Substitutions in a minibinder against an Acidobacteriota phosphatase-domain protein

The target is a tyrosine-specific protein phosphatase domain-containing protein from unclassified Acidobacteriota, possibly just one domain of it.

Target sequence: MSFDRVTELVWVGSRVASRDDYRRLCAQGIRACVDMKQEGADPWAFEAFLWLPTPDHEPPTEIHLRLGVAFLRECEAEGLPVFVTCQAGVGRSPTLVLAHLLSGRFREAGVQTALEFLRARRPLVRPSPGQIEAARRAASGLGETSPSLDPVAPGTS

Starting binder sequence: MVIIYKEKDFLILTMEDDEGNRMILRLRRRRRRRRDDDDDDDAYRYLLLFIIKRFGFKVEIVKN

Structure prediction before any mutation:
């Protein structure tokens, strides 16, 4: 099992396959998890757990990416460290993290810069071109909708 | 289709769209939360608002 910290609260890595793996994540203060494996969810005892079943080697759906980014944003708003995982932590889970980076911190910098940032922190990251494009598309829809004209939303919770 | 229910120490939301995309969200109820309605309502209301904000609308609540 391997895992790497990407931002202050967002981590990415391989499957939580054992109680020892779960305990090592807990030792880092991780309290939430997004699991992207269609082959099976590993929820353990995470305080907040999101399962977005995505077939191996395939792009996550736009709905899953939008849900995943929303979940990561809520974890960040609550100060809750979150682990994004799939089987190897190379494709599916990095795709969600990439979408998250592109929808916020790297909105202006673009895909290549965001992907370089991610790979600098987890060199194993190798999303396919289709996965990268899915992340870009999902982030583009989120990044374009600033909350400027919606009725006053309840705000971040 | 969105279904929300309580199970032991968790609130569980399941979702499946017309294309068969599935999602499960599981939230542990907080340790400091009392078993009064306000704490449970806040967690539940927050989850519901999150879903309404992201998907609009058809939420079915199923009590276990």
């Amino acid at each position: 099992m391997s895992f790497d910290r990407v931002t202050e609260l967002v981590w990415v890595g391989s499957r939580v396959a054992s109680r020892d793996d779960y305990r090592r994540l807990c030792a880092q203060g991780i309290r939430a998890c997004v699991d992207m494996k269609q082959e099976g969810a590993d929820p353990w005892a995470f305080e907040a757990f999101l399962w977005l079943p995505t077939p191996d080697h395939e792009p996550p759906t736009e709905i899953h990416l939008r849900l995943g980014v929303a979940f990561l944003r809520e974890c960040e708003a609550e100060g809750l460290p979150v682990f994004v995982t799939c089987q190897a932590g190379v494709g599916r889970s990095p795709t969600l993290v990439l979408a998250h980076l592109l929808s916020g911190r790297f909105r202006e910098a673009g895909v290549q810069t965001a992907l370089e940032f991610l790979r600098a922190r987890r060199p194993l990251v190798r999303p396919s071109p289709g996965q990268i494009e899915a992340a870009r598309r999902a982030a583009s829809g989120l990044g374009e909708t600033s909350p400027s004209l919606d009725p006053v939303a309840p705000g971040t919770s | 289709m969105v279904i929300i229910y309580k199970e032991k120490d968790f609130l569980i939301l399941t979702m499946e769209d017309d294309e068969g995309n599935r999602m499960i969200l599981r939230l542990r109820r907080r340790r400091r939360r009392r078993r009064d309605d306000d704490d449970d309502d806040d967690a539940y209301r927050y989850l519901l608002l999150f879903i309404i904000k992201r998907f609009g609308f058809k939420v079915e609540i199923v009590k276990n």

All structures and binding effects described here are computed predictions, not measurements.

The first candidate is L25R/R26M/R28Y, all on the binder's third strand. L25 lies against the target's L50 and F71, R26 hydrogen-bonds to the target backbone at P43 and W44, and R28 does so at A45. Computed binding goes down sharply, and no reliable pose emerges. Putting a charge against hydrophobic residues while removing hydrogen-bonding arginines is a plausible cause.

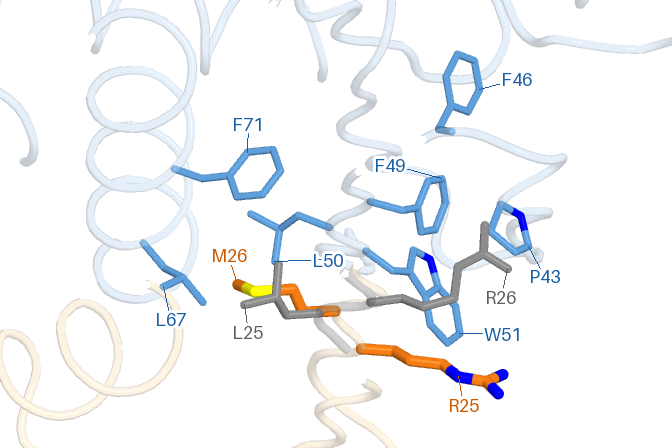
R26M and L25R near target P43, F49, L50 and F71, with old side chains gray, new ones orange and target residues blue. Dashes in these pictures mark polar contacts in a single prediction; the text goes by what most predictions agree on, which may be fewer bonds.

Next comes F10I/R22W/F50Y. Binder F10 grazes the target's F46, R22 rests on target W51, and helix residue F50 meets target E74. Predicted affinity is much lower. The binder cannot be placed with confidence, so contacts offer no explanation.

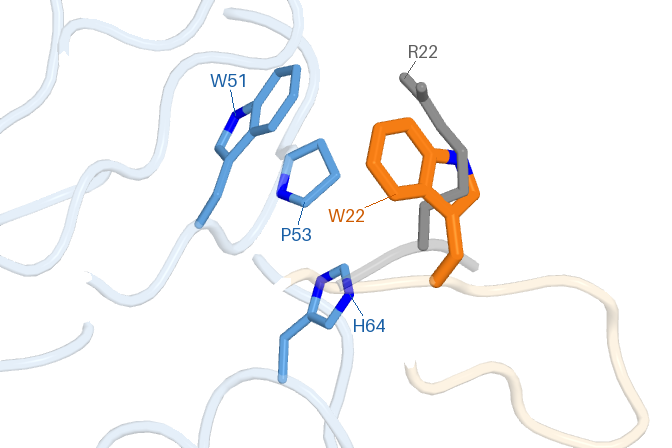
R22W beside target W51, P53 and H64.

I24Y/R26L/F55W changes R26 again, along with I24, which pairs backbone to backbone with target W51 and touches its side chain, and F55, which leans on target L67. The set is predicted to destabilize the complex severely. No dependable pose remains. Leucine cannot make arginine's side-chain hydrogen bonds, and the larger aromatics may not fit.

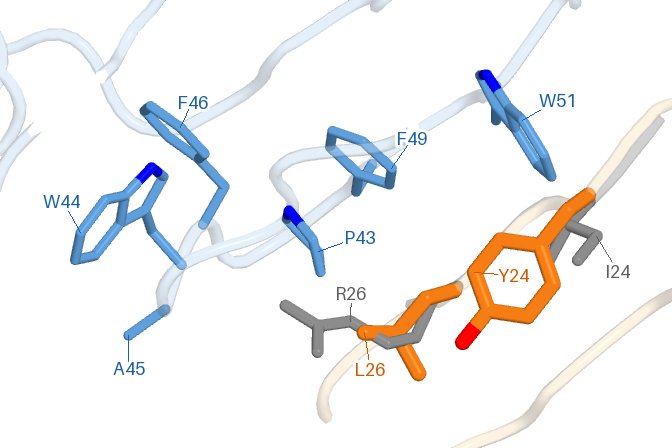
R26L and I24Y with target P43, W44, F49 and W51.

M15V/F50V shortens the binder side chains that reach target L67 and E74, respectively. The modelled interface deteriorates. Neither valine keeps a consistent hold on the target, so the combined loss of packing may be responsible.

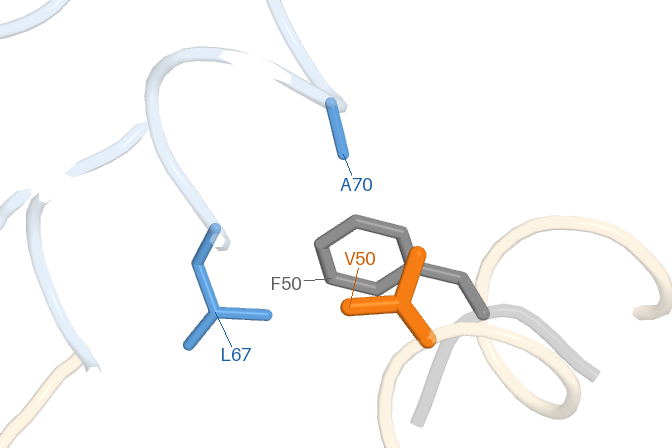
F50V near target L67 and A70, with the old binder overlaid on the new pose.

In I24V/L27W/F55Y, the old residues touch the target's W51, A48 and L67, in that order. Predicted affinity is essentially unchanged, and the starting design remains the parent sequence. Binder V24 keeps the W51 contacts, W27 reaches target F71 as well as A48, and Y55 moves to target I63 as the pose shifts. Extra contacts evidently need not bring a gain.

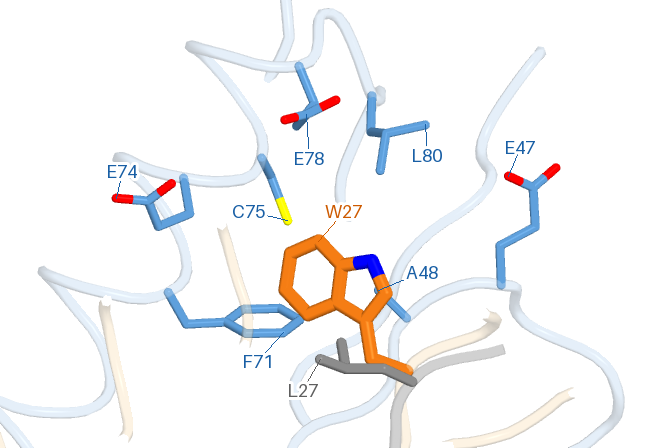
L27W among target A48, F71, E74 and L80.

R22I/R26M/K53W replaces the arginines at target W51 and at the P43–W44 loop, plus a helix lysine with no lasting target contact. This is predicted to diminish binding. In a shifted pose, binder I22 loses the W51 packing, while M26 retains backbone pairing with target F49 but has no hydrogen bonds to the loop. Binder R28 also lets go of the A45 backbone. A looser grip on this loop is a likely contributor.

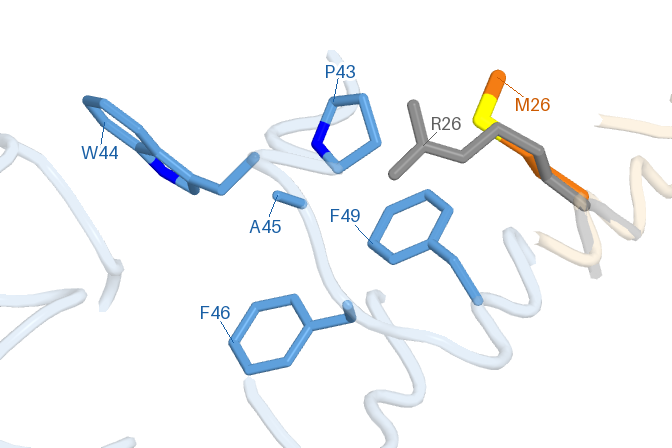
R26M against target P43, W44 and F49.

I24V/Y46N/F50V combines binder positions that touch target W51, nothing consistently, and target E74, respectively. Computed binding holds about level. V24 again preserves the W51 contacts, N46 brushes E74, and V50 loses touch with the target. The phenylalanine at binder position 50 therefore looks dispensable, at least in this combination.

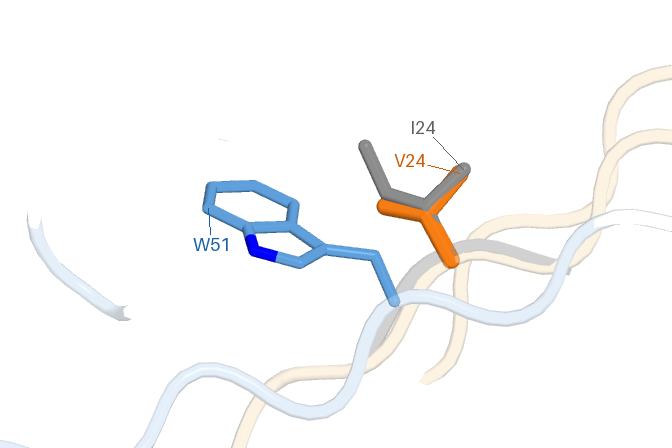
I24V next to target W51.

M15I/Y46K/F55E alters M15 and F55, both in contact with target L67, and the unengaged Y46. The modelled interface is about as good as before, so the parent sequence stays. The pose shifts, and binder E55 meets target I63 and forms a salt bridge with target R66, while I15 and K46 make no regular contact. The charge pair may offset the lost L67 packing.

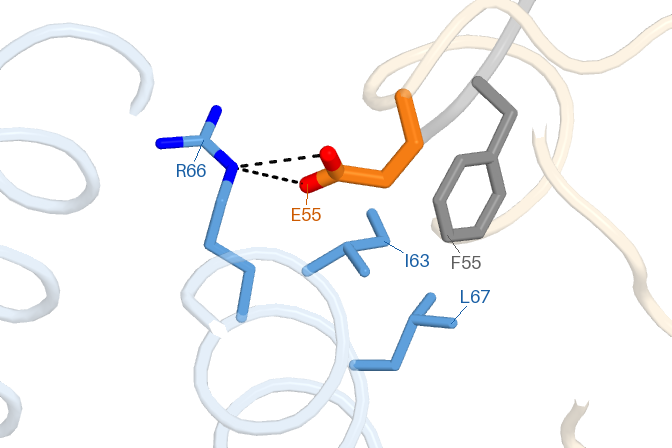
F55E with target I63, R66 and L67.

R26F/Y46Q pairs the loop-binding arginine with that same unengaged tyrosine. Predicted affinity is lower, and the pose becomes uncertain. Since asparagine and lysine were tolerated at binder position 46, suspicion falls on R26F, whose ring cannot donate hydrogen bonds to the target's backbone carbonyls.

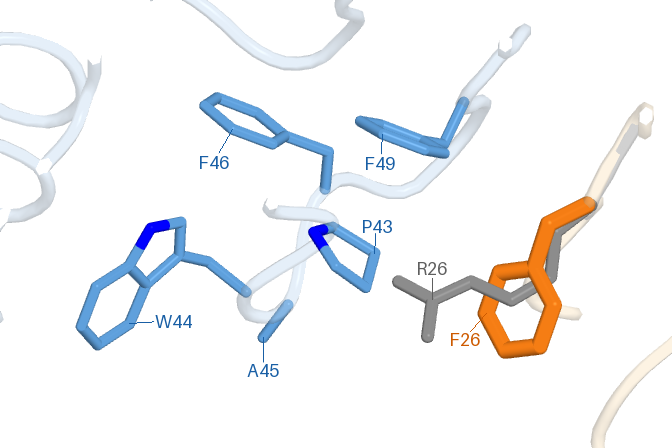
R26F by target P43, W44 and F49.

In M23A/Y44I/F55E, strand residue M23 starts against target L50 and L67, helix residue Y44 has no stable contact, and F55 sits on target L67. Computed binding goes up, and this becomes the parent sequence. The binder repositions, with A23 lightly touching target W51, L52, P53, H64 and L67. I44 reaches target E74, and E55 again pairs with target R66. F55E brought no net gain in its earlier combination, so the smaller residue at 23 or the new helix contact may matter, though neither is isolated.

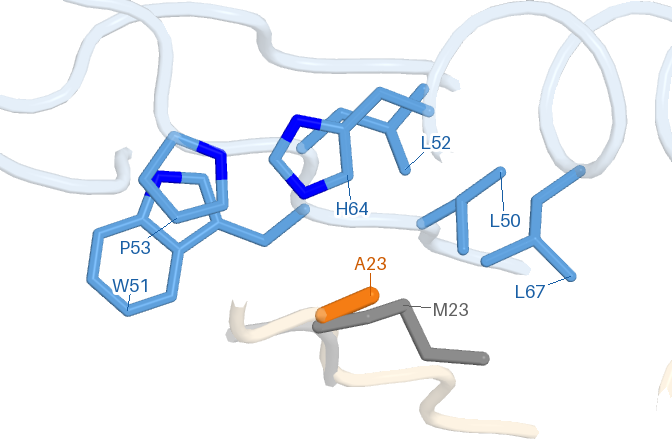
M23A facing target L50, W51, L52, P53, H64 and L67.

A23V/R28K/I44L modifies that lightly touching alanine, the arginine bonded to the target's A45 backbone, and the isoleucine on target E74. These substitutions are predicted to destabilize the complex. Binder V23 presses on target L52 and L67, K28 keeps backbone pairing with target E47 but loses the A45 bond, and L44 disengages. Either loss could matter, as could extra bulk at position 23.

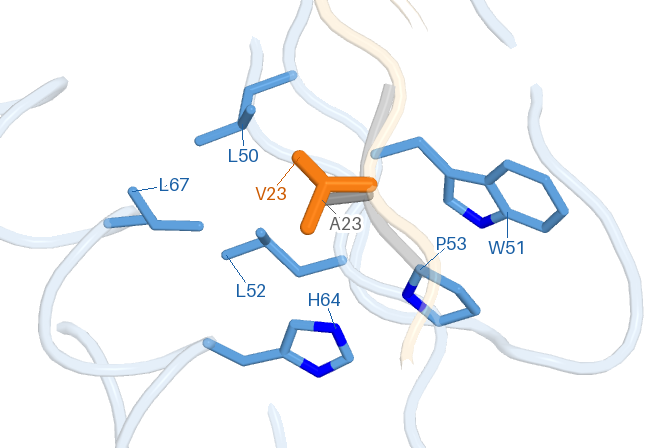
A23V amid target L50, L52, H64 and L67.

V2A/R35M/A43P changes two binder residues without persistent target contacts and A43, which skims target E78. Predicted affinity hardly moves, and nothing is carried forward. Binder P43 sits more firmly against E78 while the other two stay unengaged, suggesting that this extra contact is worth little.

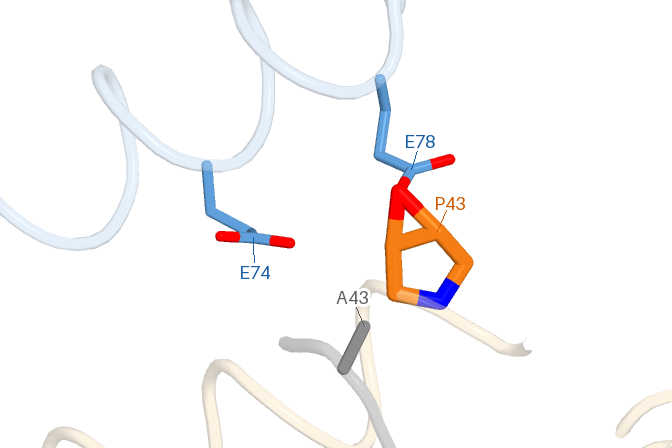
A43P near target E74 and E78.

R22E/A43P repeats the proline beside target E78 and reverses the charge of the residue lying on target W51. Computed binding stays much the same. Binder P43 again meets E78, and E22 loses the W51 packing but keeps its backbone hydrogen bond to target H64. That bond, which needs no particular side chain, may be what counts here.

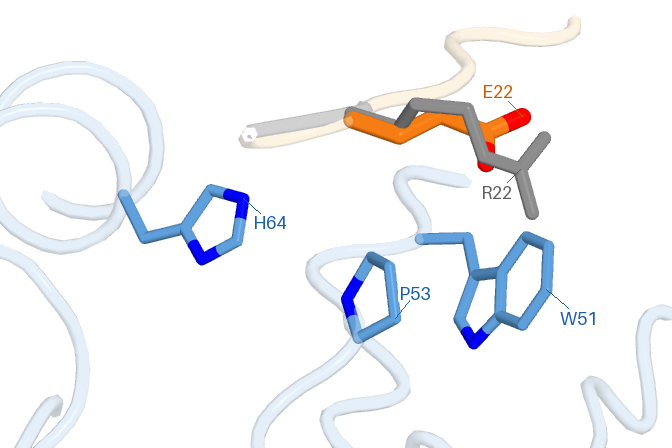
R22E alongside target W51, P53 and H64.

L47N/L48M falls in the binder helix, where L47 contacts target E74 and L48 only grazes target A70 and F71. The pair is predicted to boost binding and joins the parent sequence. N47 hydrogen-bonds to E74, and M48 settles against A70, F71 and E74, although binder M15 loses target L67. An amide probably suits the carboxylate better than leucine does, and flexible methionine may fill the neighboring space better. Their shares cannot be separated.

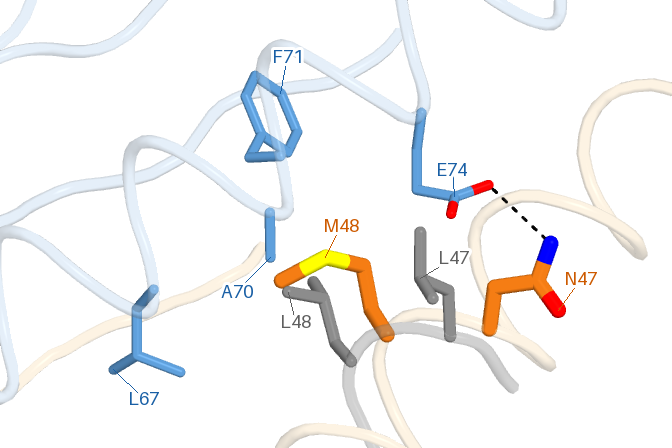
L48M and L47N against target L67, A70, F71 and E74.

D17Y/E55Q/F57I involves binder residues around target I63: D17 touches it faintly, F57 rests on it, and E55 contacts it while pairing with target R66. The modelled interface deteriorates badly, leaving no trustworthy pose. Neutral glutamine cannot form the salt bridge, but the other substitutions could equally be responsible.

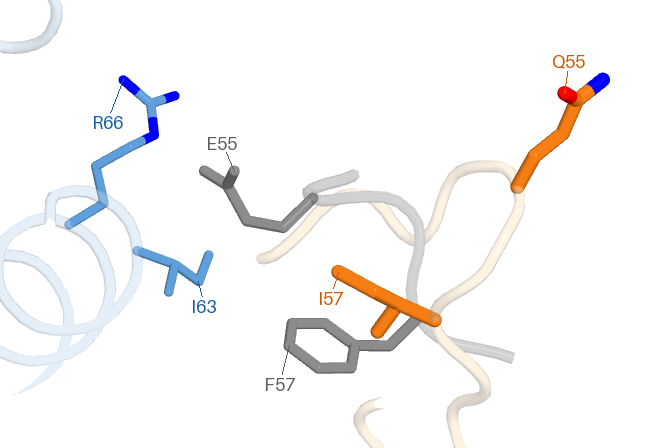
E55Q and F57I near target I63 and R66, with the variant overlaid on the earlier design's pose.

In R26M/A43S/F57I, the arginine now bonds to the target backbone at P43, W44 and F46, the alanine meets target E78, and the phenylalanine covers target I63. Predicted affinity is far lower. Binder S43 hydrogen-bonds to E78 and I57 still touches I63, but M26 makes none of the loop bonds, and binder R28 again loses its bond to A45. This echoes the earlier R26 replacements, though F57I may add to the cost.

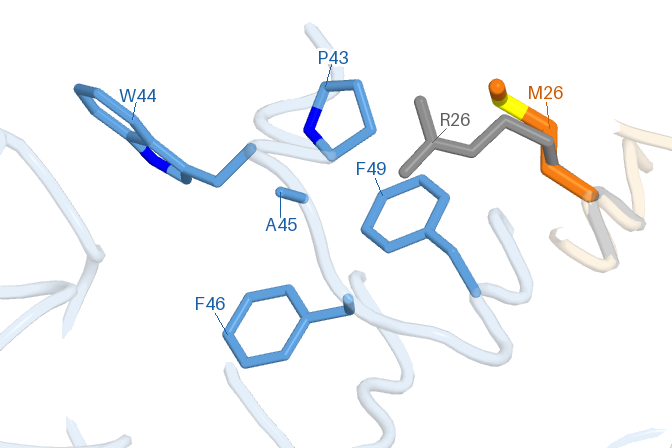
R26M beside target P43, W44, F46 and F49.

D17R/I24T changes the aspartate at the edge of target I63 and the isoleucine on target W51. Computed binding goes down steeply, with no credible placement of the binder. Valine was tolerated at binder position 24, so similarly shaped threonine may be too polar against the tryptophan. D17R could also be the cause.

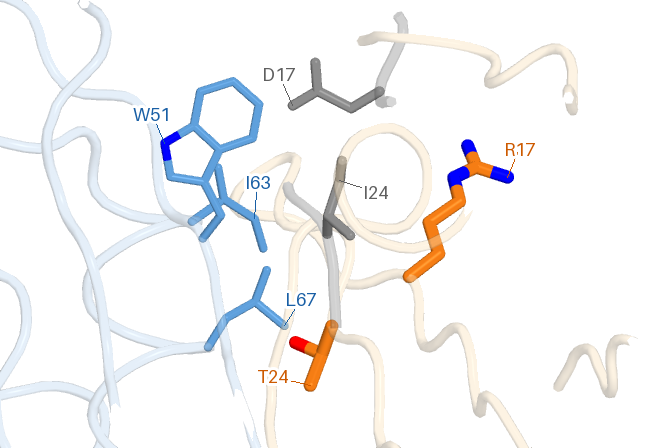
I24T and D17R with target W51, I63 and L67, the variant overlaid on the earlier design's pose.

V2A/L13I/D39E affects the binder's first strand, second strand and a loop, at positions with no sustained target contact. The modelled interface improves, and all three are kept. The new residues do not engage the target either, so contacts do not explain the gain.

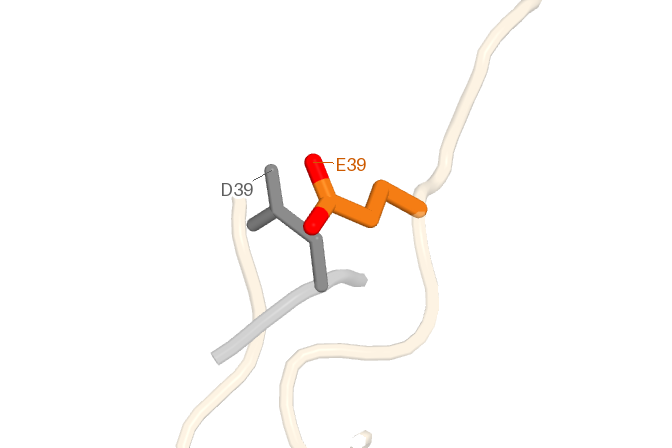
D39E, with the old binder overlaid on the new pose and no target residue close enough to draw.

That candidate is the best overall. It carries V2A/L13I/M23A/D39E/Y44I/L47N/L48M/F55E, and its predicted affinity is much higher than the starting design's, with a confidently modelled interface.

Final binder sequence: MAIIYKEKDFLIITMEDDEGNRAILRLRRRRRRRRDDDEDDDAIRYNMLFIIKREGFKVEIVKN

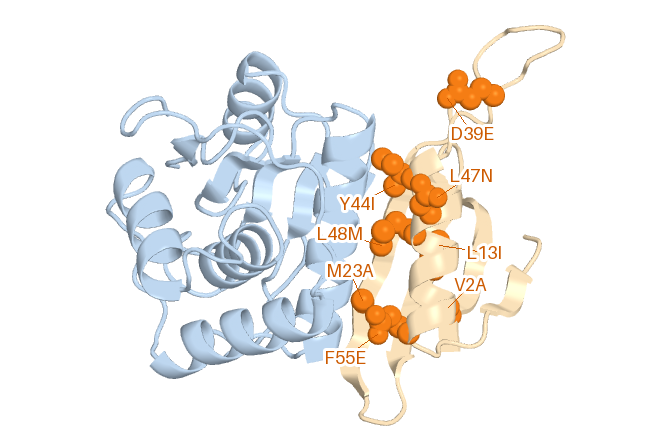
The final complex, with the target pale blue, the binder pale orange and side chains that differ from the start as orange spheres.

For this target, the predictions favor a binder strand whose positions 24, 26 and 28 pair with the backbone of target W51, F49 and E47. Arginines at binder 26 and 28 hold the backbone of the target's P43–F46 loop. Every candidate replacing R26 has lower predicted affinity, although it is never changed alone. The strand does best with alanine at 23, isoleucine or valine at 24, and leucine at 25 against target L50 and F71.

On the binder helix, the predictions favor isoleucine at 44 and methionine at 48 against the target's A70–E78 surface, asparagine at 47 to hydrogen-bond with target E74, and glutamate at 55 opposite target R66. Binder F57, just beyond the helix, covers target I63. The changes to be wary of, all seen only in combinations, are hydrophobic replacements for the loop-binding arginines, charge at 25, tyrosine or threonine at 24, and disturbing D17, E55 or F57 once the binder sits against target I63.